Target, a bacterial HEPN domain-containing protein: MNRNDLQRMSRMRFEDAGTLLKSGRYAAAYYLAGYSIECAIKACIARQVKRYEFPDKGLVDRAYSHDLEKLIGVAGLATALKSDTKANKNLDLNWAAVKDWNTSIRYNVNVSRSQAEDFCSACFGRRDGVLSWVKKRW

Starting design, a 69-residue minibinder: SPPMTEDDMEETLSTLISARFAEHAAALEATGDPELRERLRQELVGMGRRRPYLLTPEQVAYAERLEAE

The site is mostly helical. Target residues Phe14, Gly18, Leu21, Cys120 and Phe124 form a largely nonpolar patch, bordered by charged Arg113, Glu117 and Asp118 and by a loop running from Gly125 to Asp128. The binder lays its first helix across this surface, while its second helix reaches toward target Asn94 and Ser121. All structures and outcomes here come from computation, with nothing measured at the bench.

The first mutant is L13M. Binder Leu13 sits in helix 1, against target Cys120, Ser121 and Phe124. The predicted binding is much weaker than that of the incumbent, the best design so far, which here is the starting one. No reliable placement emerges for the mutant. Methionine is also hydrophobic, but it is longer and more flexible, so this spot may need leucine's compact, branched shape.

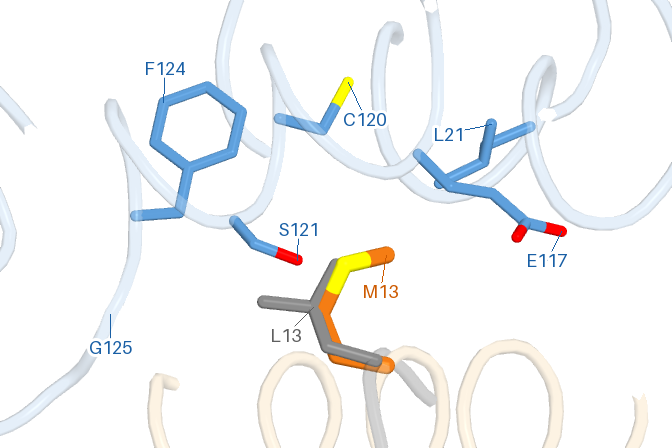
L13M near target Cys120, Ser121 and Phe124, with the old side chain gray, the new one orange and target residues blue. Only one of the repeated predictions is pictured each time, with dashes for its possible hydrogen bonds; only those that persist from model to model count as bonds in the text.

Next come R20K and E23K together, both in helix 1. Binder Arg20 rests on target Ser114 and forms salt bridges with Glu117 and Asp118, while binder Glu23 pairs with target Arg113. The change is predicted to hurt binding. Lys20 hydrogen-bonds to Ser114 and keeps only the Asp118 bridge, and Lys23 finds no lasting partner. Two ion pairs are gone, though this mutant cannot separate their costs.

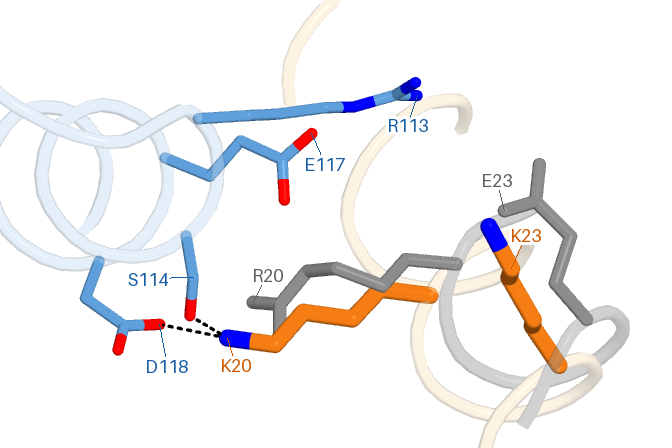
R20K and E23K beside target Arg113, Ser114, Glu117 and Asp118.

R20K is then tried alone, replacing the arginine that spans target Glu117 and Asp118. This variant is expected to bind far less avidly than the incumbent, and the model cannot dock it with confidence. Lysine keeps the charge but lacks the broad guanidinium group, which probably lets arginine serve two carboxylates at once. The contacts don't explain why the double mutant suffers less.

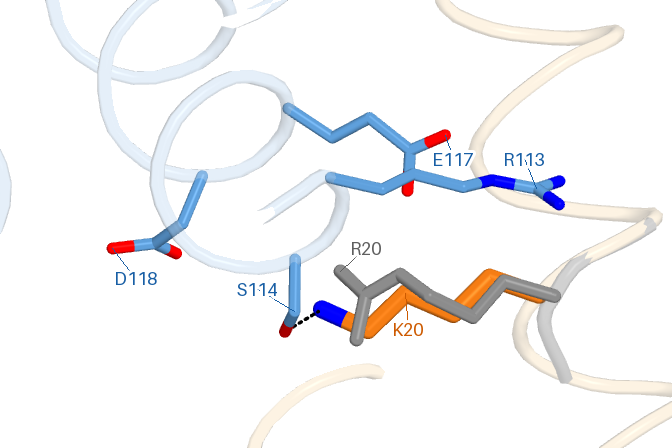
R20K beside target Ser114, Glu117 and Asp118.

L54H changes a helix 2 leucine that only grazes target Ser121. The computed binding improves, and this mutant becomes the incumbent. His54 hydrogen-bonds to Ser121, so a polar side chain seems a better match for that hydroxyl. Nearby, binder Arg51 gives up target Asn94 and Ala122 to lie against Asp118 and bond to its backbone. Binder Arg20 also ends up close to the like-charged target Arg113.

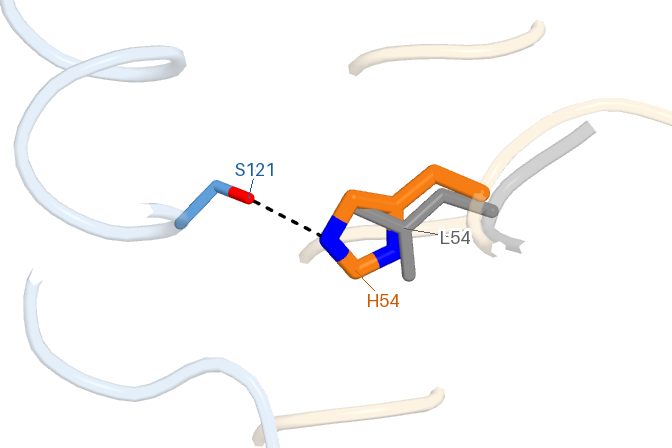
L54H next to target Ser121.

R49K and R50N are combined in helix 2, where binder Arg49 has no consistent target partner and Arg50 just brushes target Leu93. The pair is predicted to hurt binding badly, and no dependable complex forms in the model. Such sparse contacts don't account for the loss. An effect on the binder's own shape is possible, but neither substitution can be singled out here.

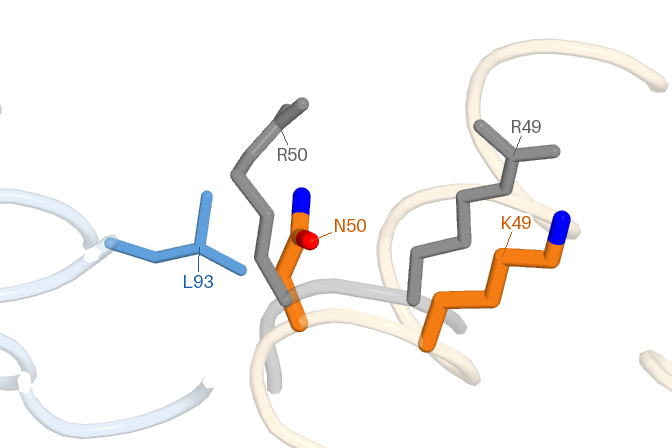
R49K and R50N, with target Leu93.

R20T revisits the binder arginine that lies against target Arg113 and Ser114 and bridges Glu117 and Asp118. The variant is expected to bind much less avidly than the incumbent. Its position on the target is uncertain. Threonine is short and neutral, so it presumably cannot replace either salt bridge, and it also suits a helix less well.

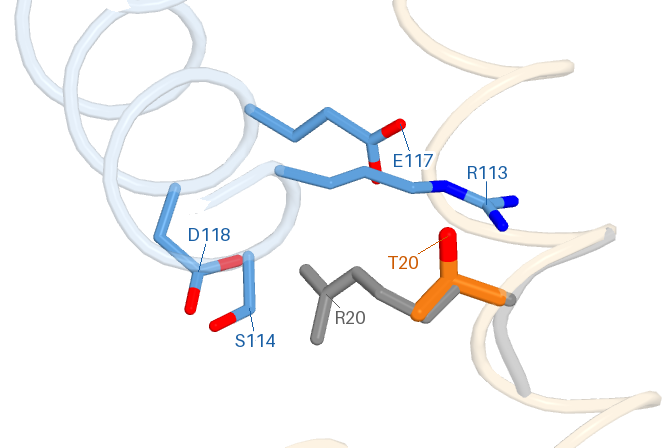
R20T laid onto the earlier design's pose, near target Arg113, Ser114, Glu117 and Asp118.

M9W and Y53L touch both helices. Binder Met9 nestles against target Phe14, Gly18 and Phe124, while Tyr53 makes glancing contact with target Asn90, Asn94 and Ser121. Predicted binding falls far below the incumbent's, with no trustworthy arrangement of the two chains. A rigid indole may be too bulky for the space methionine fills, although Leu53 could contribute too.

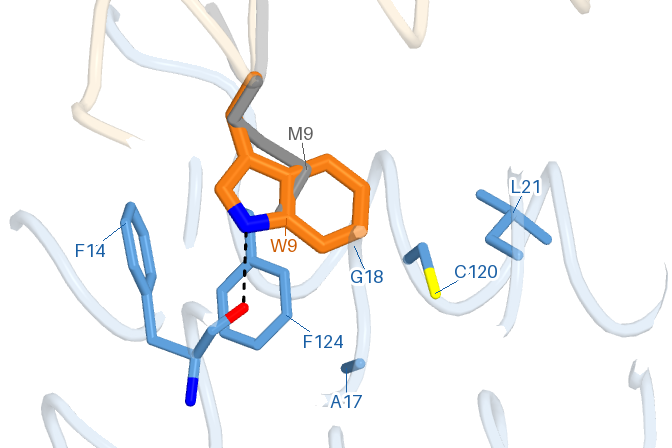
The M9W substitution among target Phe14, Gly18, Leu21 and Phe124.

H54Q replaces the binder histidine that hydrogen-bonds to target Ser121. The change is predicted to help binding, so Gln54 is carried forward. Glutamine keeps the Ser121 bond, and the differences appear among its neighbors. Binder Arg51 leaves target Asp118 and regains its bond to Asn94, while binder Tyr53 now bonds to target Asn90 and leans on Arg127. The flexible amide may let this part of helix 2 settle more comfortably.

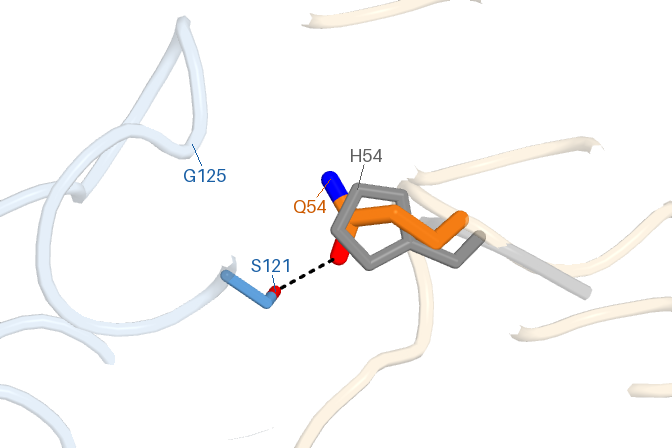
H54Q near target Ser121 and Gly125.

E23L and R51I swap two charged binder residues for hydrophobic ones. Glu23 forms the salt bridge to target Arg113, and Arg51 hydrogen-bonds to target Asn94 and Ser121. This variant is expected to bind far less avidly than the incumbent, and it gets no convincing placement. Neither new side chain can make those polar interactions, which plausibly explains the drop, though their separate contributions are unknown.

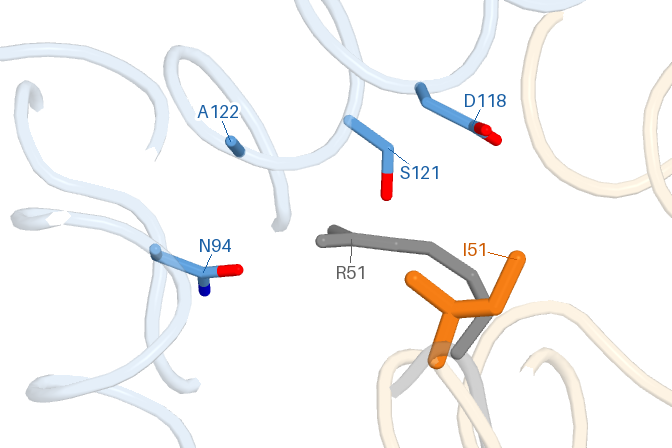
The R51I substitution laid onto the earlier design's pose, near target Asn94, Asp118, Ser121 and Ala122.

E10Q comes paired with R20D. Binder Glu10 hydrogen-bonds to the backbone of target Arg126, and Arg20 still bridges target Glu117 and Asp118. The modelled binding is greatly weakened, and the complex is left unresolved. Aspartate would put a negative charge beside two carboxylates, making repulsion a likely cause. That fits the other losses at position 20, but leaves the effect of Gln10 open.

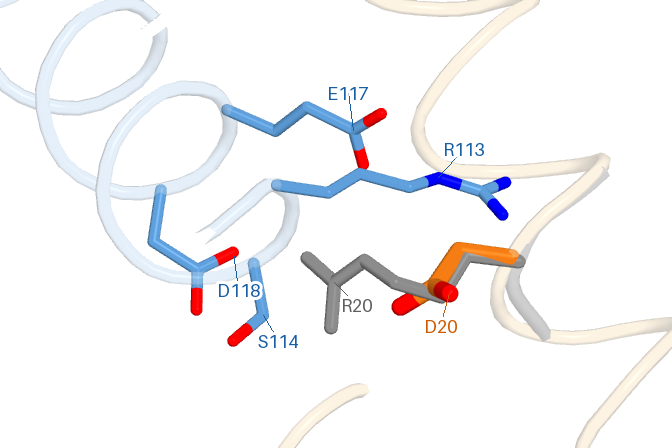
The R20D substitution laid onto the earlier design's pose, near target Arg113, Ser114, Glu117 and Asp118.

E10W alters only the binder glutamate that bonds to the target's Arg126 backbone. The change is predicted to hurt binding severely, again without a credible docked structure. Tryptophan cannot accept a hydrogen bond as a carboxylate does, and its large ring may crowd the loop.

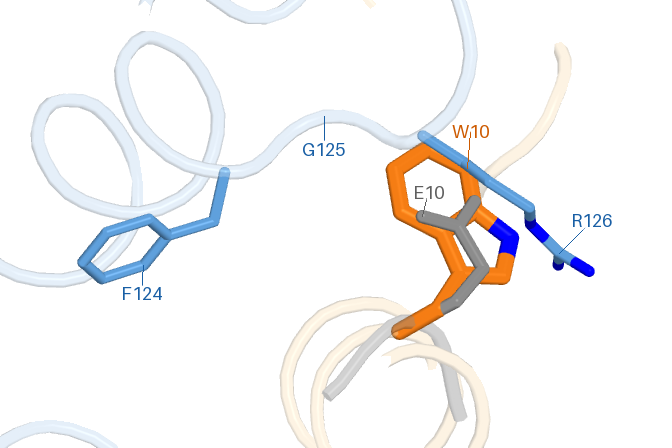
E10W beside target Phe124, Gly125 and Arg126.

L16A and Y53Q are tested together. Binder Leu16 contacts target Leu21 and Glu117, while Tyr53 bonds to target Asn90 and lies against Arg127 and Asp128. The variant is expected to bind much less avidly than the incumbent. Ala16 still touches Glu117 but no longer reaches Leu21, and Gln53 only skims Asn90 and Arg127. Both positions lose contact, so either could be responsible.

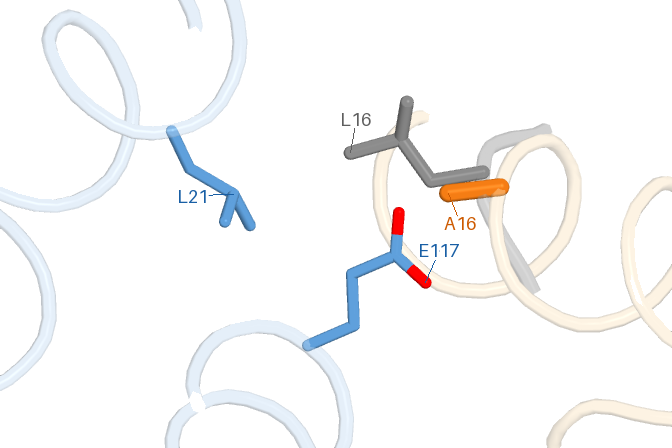
The L16A substitution with target Leu21 and Glu117.

R50N and Y53N place two asparagines in helix 2. Binder Arg50 has only a light contact with target Leu93, while Tyr53 engages target Asn90, Arg127 and Asp128. Predicted binding improves, and both substitutions enter the incumbent. Asn53 hydrogen-bonds to Asp128, while Asn50 just grazes Leu93 and Asn94. Elsewhere, binder Glu6 gains a salt bridge to target Arg126, Arg51 settles against target Asp118, and Gln54 loses its bond to target Ser121. A small amide may suit the edge of the loop, but the gain belongs to the pair.

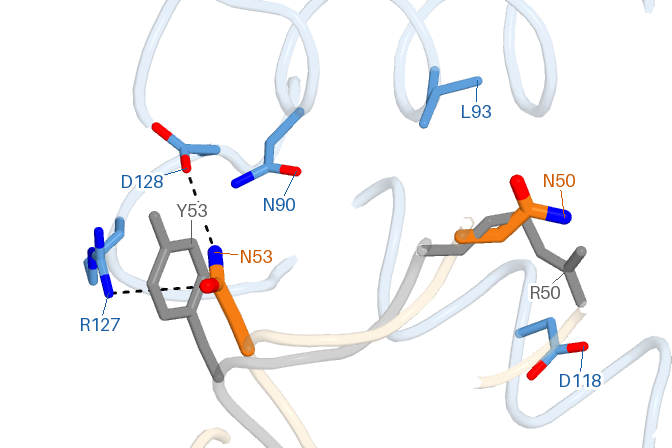
R50N and Y53N near target Asn90, Leu93, Arg127 and Asp128.

L13T returns to the binder leucine seated on target Cys120, Ser121 and Phe124. The change is predicted to hurt binding greatly. Thr13 keeps the first two contacts but loses Phe124. Binder Glu6 and Glu10 also lose interactions with target Arg126, and Arg51 loses its bond to target Ser121, although Gln54 now rests against that serine. Threonine is probably too small and polar here. Together with the methionine result, this suggests a need for both hydrophobicity and the right shape.

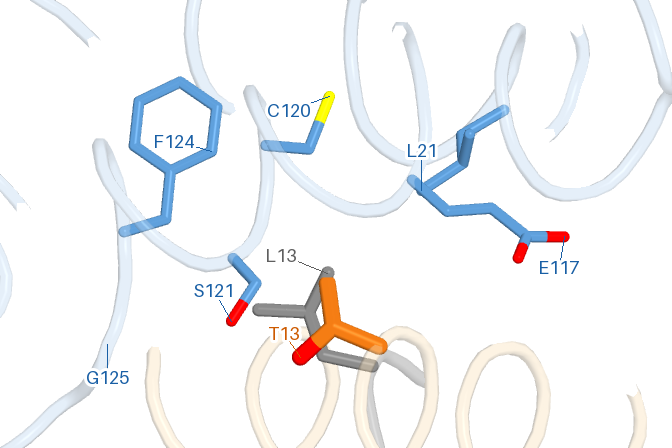
L13T among target Cys120, Ser121 and Phe124.

N53Y restores tyrosine in place of the binder asparagine that bonds to target Asp128, while keeping Asn50. This variant is expected to bind far less avidly than the incumbent, and its binding mode is uncertain. Losing the Asp128 bond may contribute, but tyrosine was accommodated when position 50 was arginine. The two positions therefore appear coupled: both mutants combining Asn50 with Tyr53 fare badly, so R50N looks unhelpful on its own.

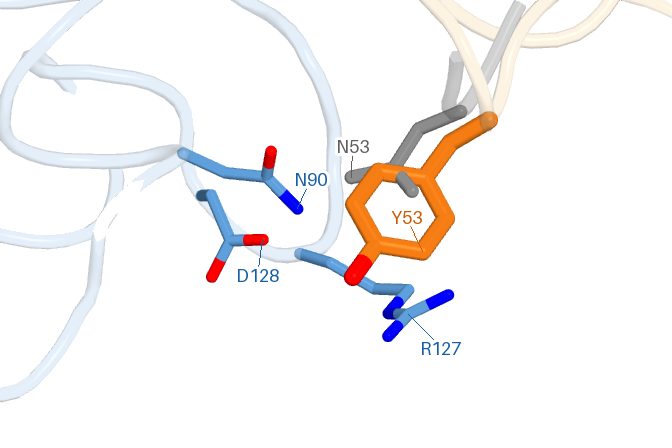
N53Y laid onto the earlier design's pose, near target Asn90, Arg127 and Asp128.

E10D shortens the binder glutamate that lies against target Arg126 and bonds to its backbone. The computed binding is weaker than the incumbent's. Asp10 still touches Arg126 but loses the hydrogen bond. With the charge unchanged, the likely problem is reach, since aspartate is one methylene shorter.

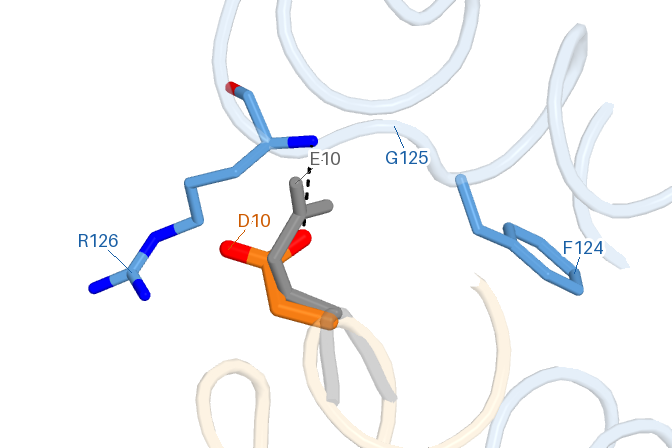
E10D beside target Phe124, Gly125 and Arg126.

The best design overall carries R50N, Y53N and L54Q: SPPMTEDDMEETLSTLISARFAEHAAALEATGDPELRERLRQELVGMGRNRPNQLTPEQVAYAERLEAE

It is predicted to bind far better than the starting design, with a confidently modelled interface. All three substitutions lie in helix 2.

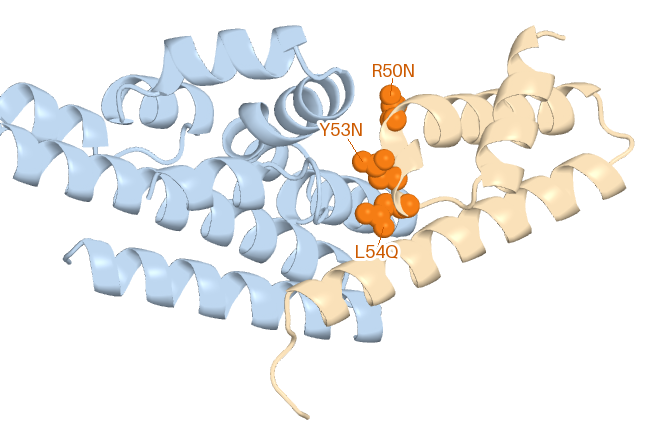
The final complex, with the target pale blue, the binder pale orange and the side chains that differ from the start as orange spheres.

For this target, the predictions favor a hydrophobic strip on binder helix 1, with Leu13 against target Cys120, Ser121 and Phe124. Met9 and Leu16 extend that strip, though they were changed only in double mutants. Around it, the predictions favor long charged side chains: binder Arg20 for target Glu117 and Asp118, and binder Glu10 for the target's Arg126 backbone. Binder Glu6 and Asp7 also pair with Arg126, and Glu23 with target Arg113, but their individual importance is untested.

On helix 2, the preference is for polar groups: Arg51 toward target Asn94 and Ser121, Asn53 toward target Asp128 with Asn50 alongside, and glutamine at 54, even though its own hydrogen bond does not persist. The predictions argue against replacing Arg20, even with lysine, against reshaping Leu13, against a shorter or bulkier residue at 10, and against combining Asn50 with Tyr53.